Design review of a nanobody against a dynein light chain

The target is a dynein light chain from Oligohymenophorea: MNHEPEVKATDMEEDMIKRVKEIAINAVKEYKQEKQIAHYIKYEFDKIDGYGWNCIVGRNFGSHIIHQTKKYIFFKINELCLLLWKA

The starting nanobody is: QWQLVESGGGLVQAGGSLRLSCTASGFTISRVTMGWYRQTAGNEREWVAFIYTSGFAFYADSVKGRFTISRDNAKNTVYLQMNSLKPEDTAVYYCAADDYGNFPPKQYWGQGTPVTVSS

The two are predicted to dock like this:
Amino acid sequence: MNHEPEVKATDMEEDMIKRVKEIAINAVKEYKQEKQIAHYIKYEFDKIDGYGWNCIVGRNFGSHIIHQTKKYIFFKINELCLLLWKA
Amino acid sequence: QWQLVESGGGLVQAGGSLRLSCTASGFTISRVTMGWYRQTAGNEREWVAFIYTSGFAFYADSVKGRFTISRDNAKNTVYLQMNSLKPEDTAVYYCAADDYGNFPPKQYWGQGTPVTVSS
């Protein structure tokens, strides 16, 4: 079964979106708790683009955030909503 | 004991090629994210390339199209093929492994292999 992440909103460029998808697929394979998934994604992005990334993982939430240009993505994997941004 | 040993560094002319090797012991490389970093004097280490358990690879913009990360699971070894080398590629290159068995993940490093690209 293909668990392709579904992008809902982003200002990232295609190369970064591709990285998000691969990192998120690995995160949900390795971890089950939403906090662990969020931490893994933030950890990986801090590695590639410097500190300051934030990640929320959950099934149902609202958000309103401020982000750096090209450093925002909201996407889903099955029932999980994932928000990743750098402030 | 997780250990990483880099080799293959040296002096090379601009435009030349080198292949770095990183042999792992104490774990199976196909079950962890492996990566290459580099560090120039007076600067922090910067990432160069990662290879994930799926086999998908990421590259820093500065090396994309010139460097290729790959792995040989039978030899438990990760490679960095560096082509079209430039003087700005001069650095100590480090192999790294992320241990998913911990939360947060723990990162292990080799001792590094120096690469000098002369003009």

The site is mostly helical, covering one stretch of the target from D15 to Y31 and another from H39 to I48. It mixes charged side chains, such as R19, E22, E44 and K47, with tyrosines and isoleucines. Numbering runs sequentially along each chain and follows no antibody scheme. Every structure and outcome here is computed, and none is measured. Mutations are always in the binder, and each trial is compared with the working design, the best so far, which is initially the starting nanobody.

Trial 1 combines F58Y in CDR2 with Y100M and Q107R in CDR3. Binder F58 rests against target R19, Y100 lies against target E30 and Y40 and hydrogen-bonds to the latter, and Q107 grazes target Y43 and K47. Predicted binding is about the same, so the working design stays. Y58 adds target D15 and I48, while M100 gives up the hydrogen bond and reaches target N26 and Y31. R107 puts a positive charge beside target K47, which may offset the wider packing.

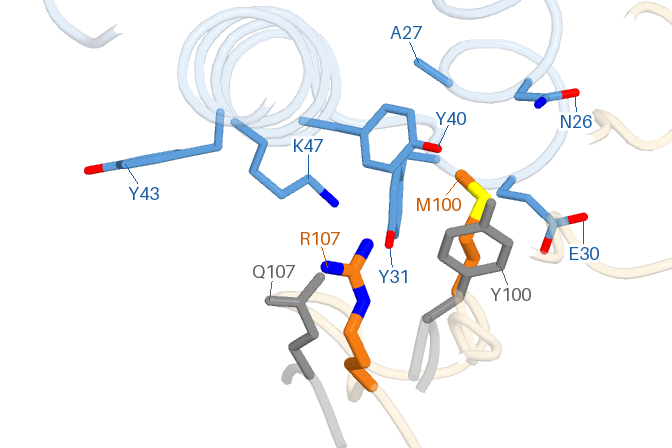
Y100M and Q107R are shown near target N26, E30, Y31, Y40 and K47, with old side chains gray, new ones orange and target residues blue. Here and below, any dashes link polar atoms that lie close in one sampled model; the description keeps to bonds found in a majority of the models.

Trial 2 makes Y52G in CDR2 and P104Q and P105V in CDR3, where the old residues touch target I23, H39 and Y43, respectively. The variant is expected to be a far weaker binder and is dropped. It cannot be placed reliably on the target, so its contacts are unknown. Removing an aromatic ring and both prolines plausibly costs packing and loop rigidity.

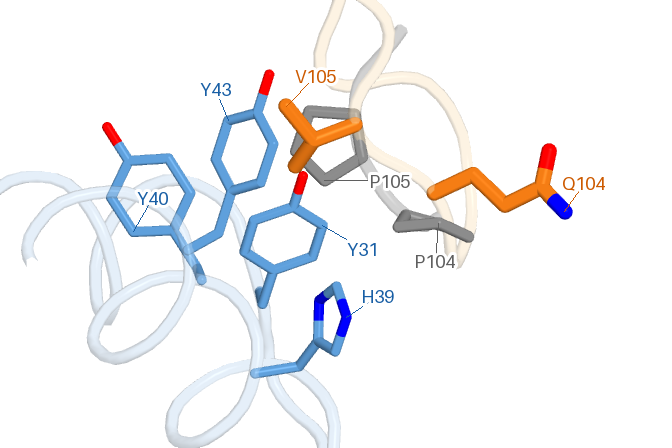
P104Q and P105V are overlaid on the earlier design's pose, beside target Y31, H39, Y40 and Y43.

Trial 3 pairs F58V with Y100H, replacing the phenylalanine on target R19 and the tyrosine on target E30 and Y40. Predicted binding is stronger, and this becomes the working design. V58 still meets target R19. H100 sits among target Y31, Y40 and Y43, with a backbone hydrogen bond to Y31 and a hydrogen bond to target E44. Elsewhere, binder Y52 reaches target E44 and binder S54 bonds to target N26. A compact polar ring may suit this aromatic patch with its acidic edge, though either mutation could supply the gain.

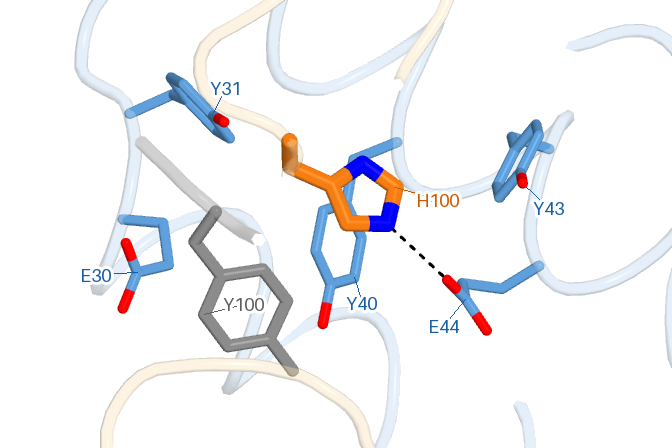
Y100H is shown with target E30, Y31, Y40, Y43 and E44.

Trial 4 introduces R31K in CDR1 and T53P and S54T in CDR2. Binder R31 has no lasting contact, while T53 and S54 both hydrogen-bond to target N26. The predicted effect is positive, and all three are carried forward. K31 only brushes target E30, and P53 loses its bond, but T54 keeps the serine's bonds and also packs against target N26, as binder Y52 now does. The added methyl group and a loop stiffened by proline may together improve the fit.

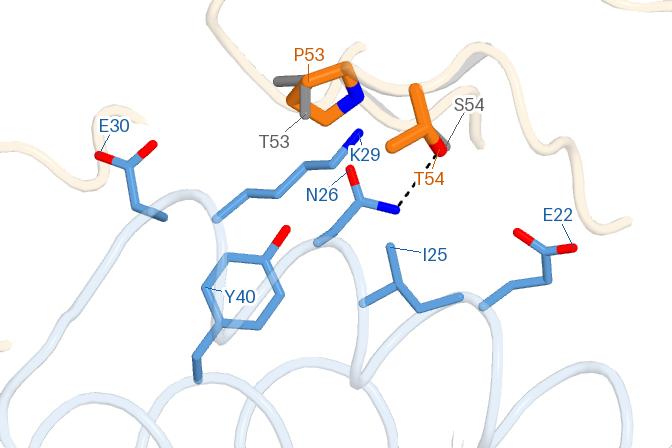
S54T and T53P are shown near target E22, N26, K29, E30 and Y40.

Trial 5 tests T33V alone, at a CDR1 position in only faint contact with target Y40, E44 and K47. The mutation is predicted to stabilize the complex and joins the working design. V33 and binder H100 now both pack against target E44, and binder G101 gains a backbone hydrogen bond to target Y31. Valine replaces a hydroxyl with a methyl at nearly the same size, which probably suits the carbon portion of the glutamate and helps CDR3 settle.

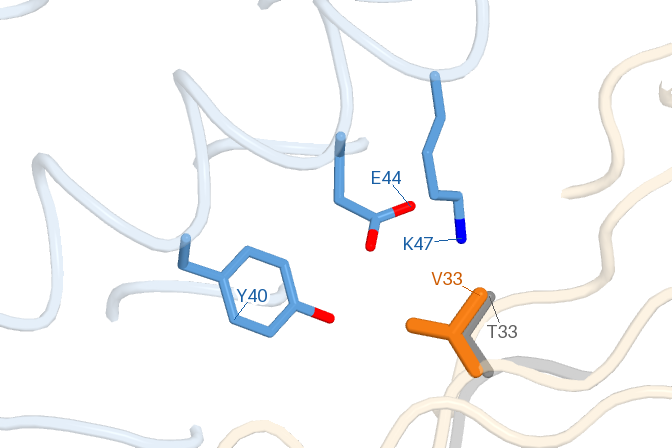
T33V is shown with target Y40, E44 and K47.

Trial 6 combines T54F with D98E and F103L in CDR3. Binder T54 bonds to target N26 and touches target K29, D98 lies against target Y43 and forms a salt bridge with target K47, and F103 rests on target H39. Predicted binding is weaker, and the set is discarded. F54 keeps the packing and backbone bond but has no hydroxyl for target N26. E98 retains the bridge and adds a bond to target Y43, and L103 still meets target H39. The missing hydroxyl is one possible cause.

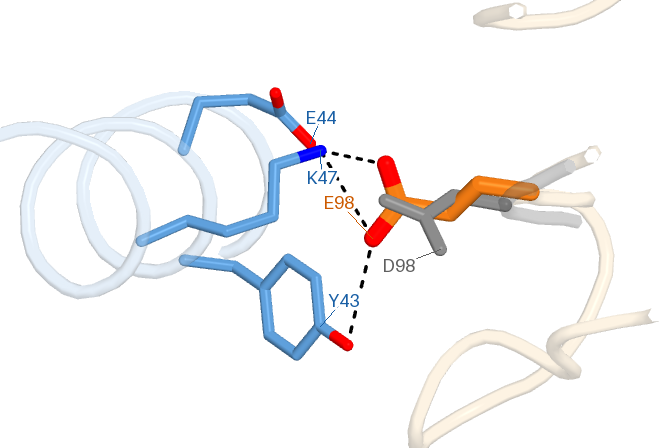
D98E is shown beside target Y43, E44 and K47.

Trial 7 makes F50W in CDR2 and P105M. Binder F50 sits against target K47 and I48, and P105 against target H39 and Y43. The predicted effect is strongly negative, so neither is kept. No dependable bound arrangement emerges. Tryptophan may be too bulky for the space, but this trial cannot separate that from the loss of proline.

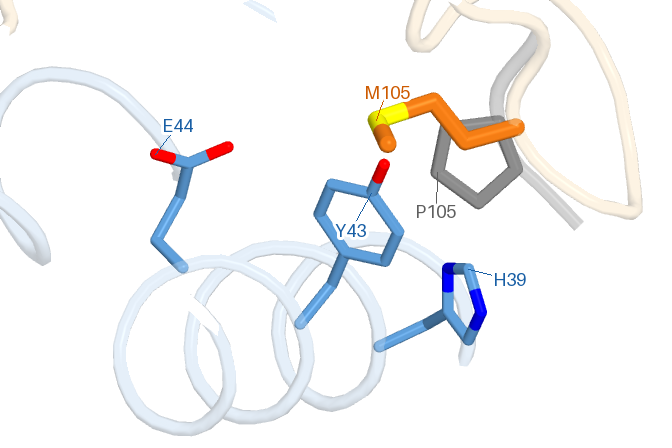
P105M is overlaid on the earlier design's pose, near target H39, Y43 and E44.

Trial 8 takes P105M with Y59H in CDR2, where the tyrosine has a backbone hydrogen bond to target R19. Predicted binding hardly changes, and the working design stands. H59 only skims target R19, and M105 holds target Y43 but leaves H39. The salt bridge from binder K64 to target D15 also goes. Methionine appears tolerable here, which points toward F50W as the likelier problem in trial 7.

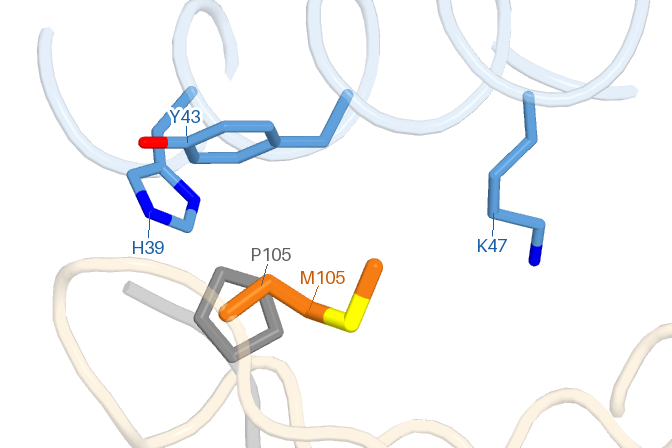
P105M is shown with target H39, Y43 and K47.

Trial 9 pairs V33K with F56Y in CDR2. The valine touches target E44, and the phenylalanine spans target K18, R19 and E22. This variant is expected to be a weaker binder and is set aside. K33 forms a salt bridge with target E44 but lies near the like charge of target K47, and binder H100 loses its hold on E44. Y56 no longer reaches target K18. The lysine may displace a useful partner from the glutamate, although the reduced packing at 56 could also matter.

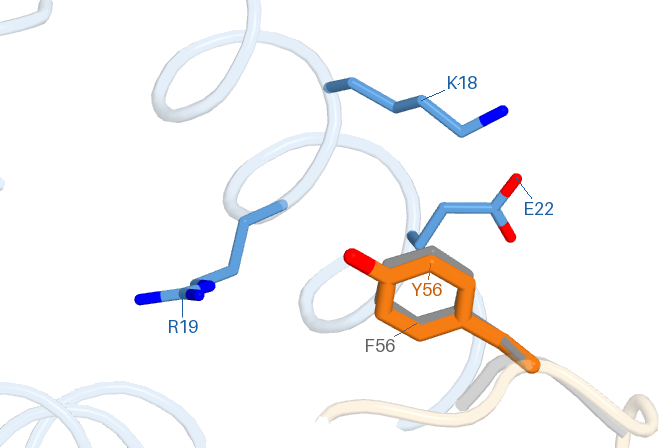
F56Y is shown alongside target K18, R19 and E22.

Trial 10 restores starting residues through P53T, T54S and H100Y. Binder P53 has only marginal contact, T54 engages target N26 and K29, and H100 meets target Y31, Y40, Y43 and E44. Predicted binding is much weaker, and the reversions are rejected. T53 regains a bond to target N26, but S54 nearly loses contact and binder G101 loses its bond to target Y31. Y100 makes the same contacts as histidine, so the visible losses lie at neighbouring G101 and in CDR2, without clearly explaining so large a drop.

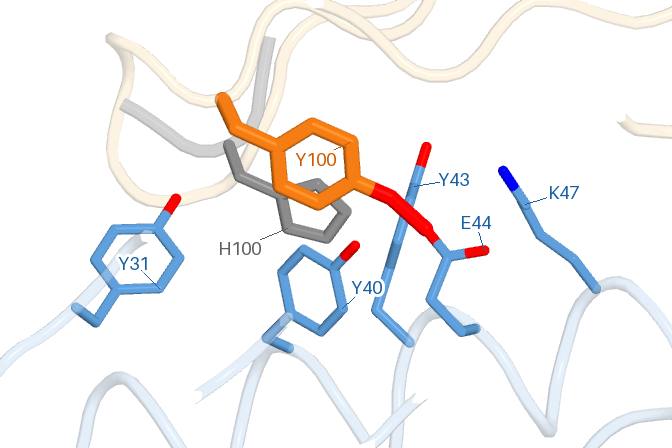
H100Y is shown among target Y31, Y40, Y43, E44 and K47.

Trial 11 makes F50Y and P104H, changing the ring on target K47 and I48 and a proline that now just grazes target H39. The pair is predicted to destabilize the complex greatly and is not retained. Y50 keeps the same partners, H104 finds no stable one, and binder H100 loses target Y31. Burying a hydroxyl at 50 could be costly, or removing the proline could reshape CDR3.

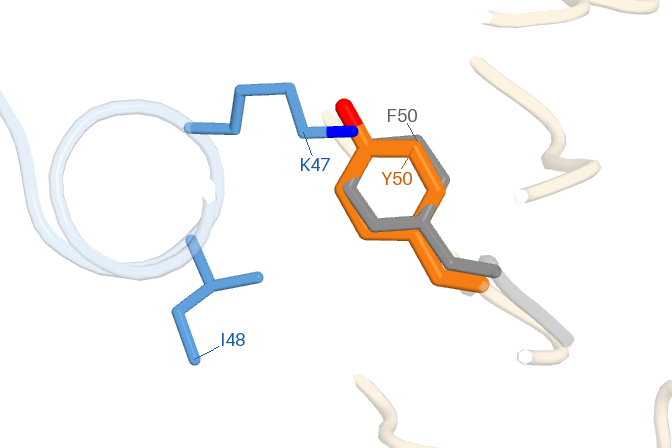
F50Y is shown with target K47 and I48.

Trial 12 combines F56N and F103Y, replacing the phenylalanines on target K18, R19 and E22 and on target H39, respectively. A far weaker binder is expected, and the working design is unchanged. N56 touches only target E22, whereas Y103 keeps H39. Binder H100 and G101 also lose contacts with target Y31, and a new salt bridge from binder D61 to target R19 does not compensate. Asparagine is probably too small and polar to cover the long carbon stems of lysine and arginine.

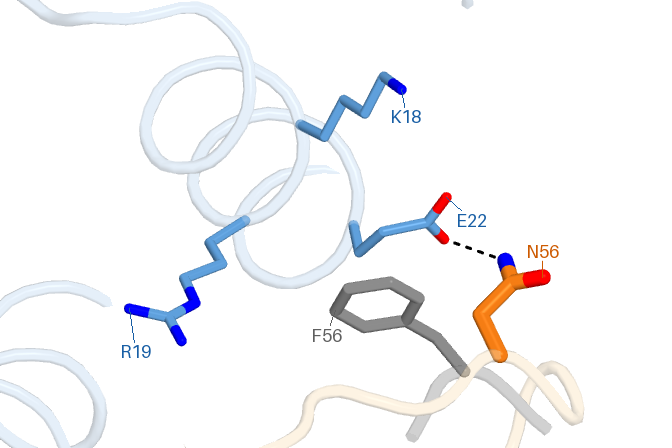
F56N is shown near target K18, R19 and E22.

Trial 13 tests H100R alone, replacing the histidine that lies among the target tyrosines and bonds to target E44. The predicted effect is large and negative, so histidine stays. R100 keeps the backbone bond to target Y31 and forms a salt bridge with target E30, but loses the packing and the E44 bond. A charge pair on a long, flexible side chain seems a poor substitute for a ring seated in this patch.

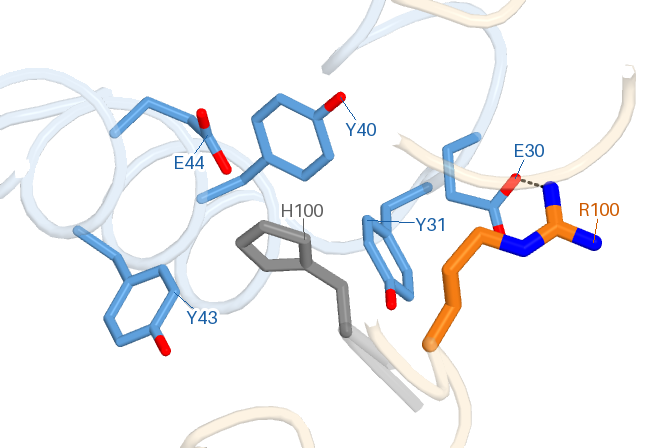
H100R is shown with target E30, Y31, Y40, Y43 and E44.

Trial 14 introduces F50E, F56S and D98N. Binder F50 covers target K47 and I48, F56 covers target K18, R19 and E22, and D98 pairs with target K47 while close to the like charge of E44. Predicted binding is far weaker, and none is adopted. E50 bridges to target K47 but leaves I48 and approaches the acidic E44. S56 contacts only target E22, to which it hydrogen-bonds, and N98 trades its salt bridge for a hydrogen bond. The new polar contacts probably cannot repay the lost aromatic packing.

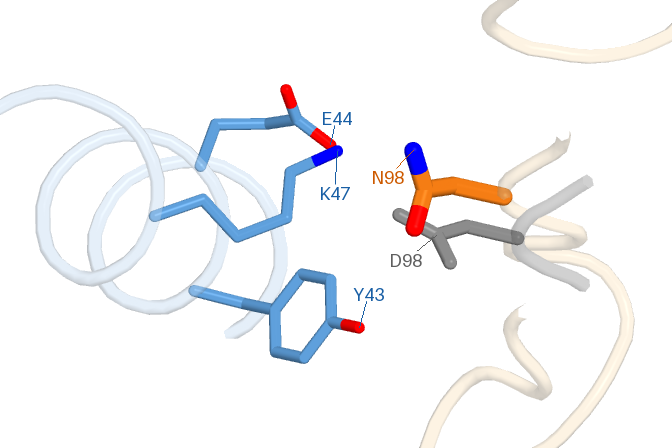
D98N is shown beside target Y43, E44 and K47.

Trial 15 makes the single mutation V33R, at the valine against target E44. The predicted effect is roughly neutral, and valine remains. R33 keeps that packing and adds a salt bridge to target E44, but binder D98 loses its bridge to target K47 and binder G101 its bond to target Y31. Gains and losses appear to cancel. Unlike in trial 9, binder H100 stays attached to target E44, which may help explain the different outcomes.

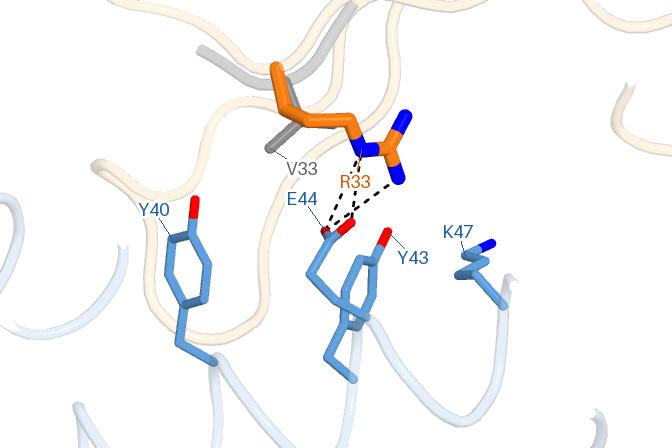
V33R is shown with target Y40, Y43, E44 and K47.

Trial 16 combines P53T, H100Y and F103E. The proline lightly touches target N26 and Y40, the histidine meets the target tyrosines and E44, and the phenylalanine rests on target H39. Together the mutations are predicted to destabilize the complex, and they are left out. T53 bonds to target N26 and E30, but binder T54 loses its side-chain bond to N26. Y100 leaves target Y31, and E103 has no consistent partner. As in trial 10, a bond gained at 53 accompanies a loss at 54, suggesting competition for target N26, though the CDR3 losses may matter as much.

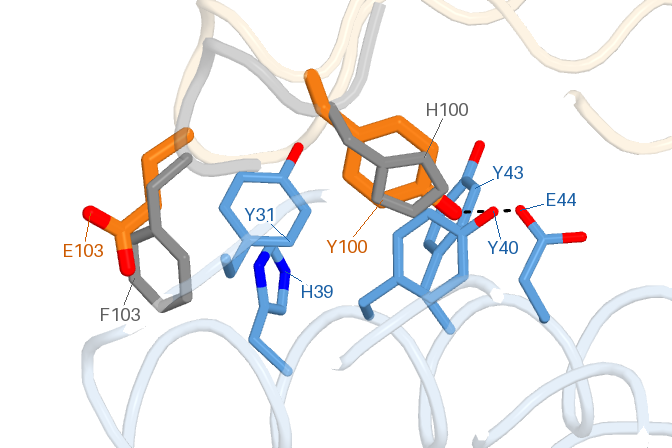
H100Y and F103E are shown near target Y31, H39, Y40, Y43 and E44.

The best design overall is the one from trial 5, carrying R31K, T33V, T53P, S54T, F58V and Y100H. Its interface is modelled with confidence, and its predicted binding is much stronger than that of the starting nanobody.

Its sequence is: QWQLVESGGGLVQAGGSLRLSCTASGFTISKVVMGWYRQTAGNEREWVAFIYPTGFAVYADSVKGRFTISRDNAKNTVYLQMNSLKPEDTAVYYCAADDHGNFPPKQYWGQGTPVTVSS

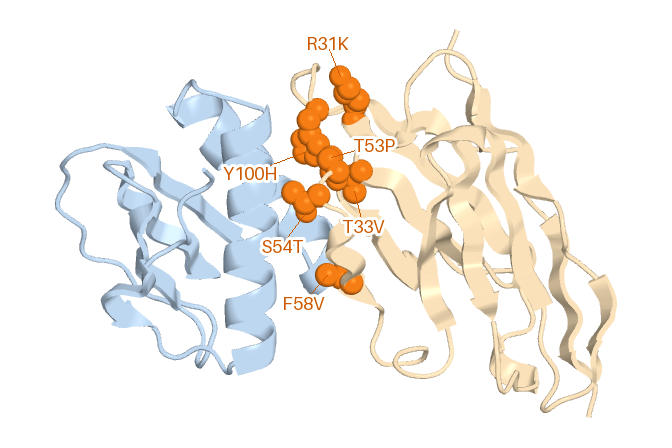
The whole final complex is shown with the target pale blue, the binder pale orange and the side chains that differ from the start as orange spheres.

For this target, the predictions favor a binder that covers the carbon portions of charged side chains and places hydrogen bonds between those patches. In CDR2, that means phenylalanine at 50 against target K47 and I48, phenylalanine at 56 across target K18, R19 and E22, and tyrosine at 52 by target I23, N26 and E44. Threonine at 54, following proline, suits target N26, and valine suffices at 58. These preferences come from combined mutations, so each is provisional.

The most direct predictions favor histidine over arginine at binder position 100, among the target tyrosines, and valine over threonine at 33, against target E44, where arginine is tolerated without gain. Binder D98 on target K47 and binder F103 on target H39 complete the favored arrangement. The changes to avoid are those that accompany weaker predicted binding: replacing interface rings with small or charged residues, enlarging the ring at 50, and adding a salt bridge at the expense of established packing.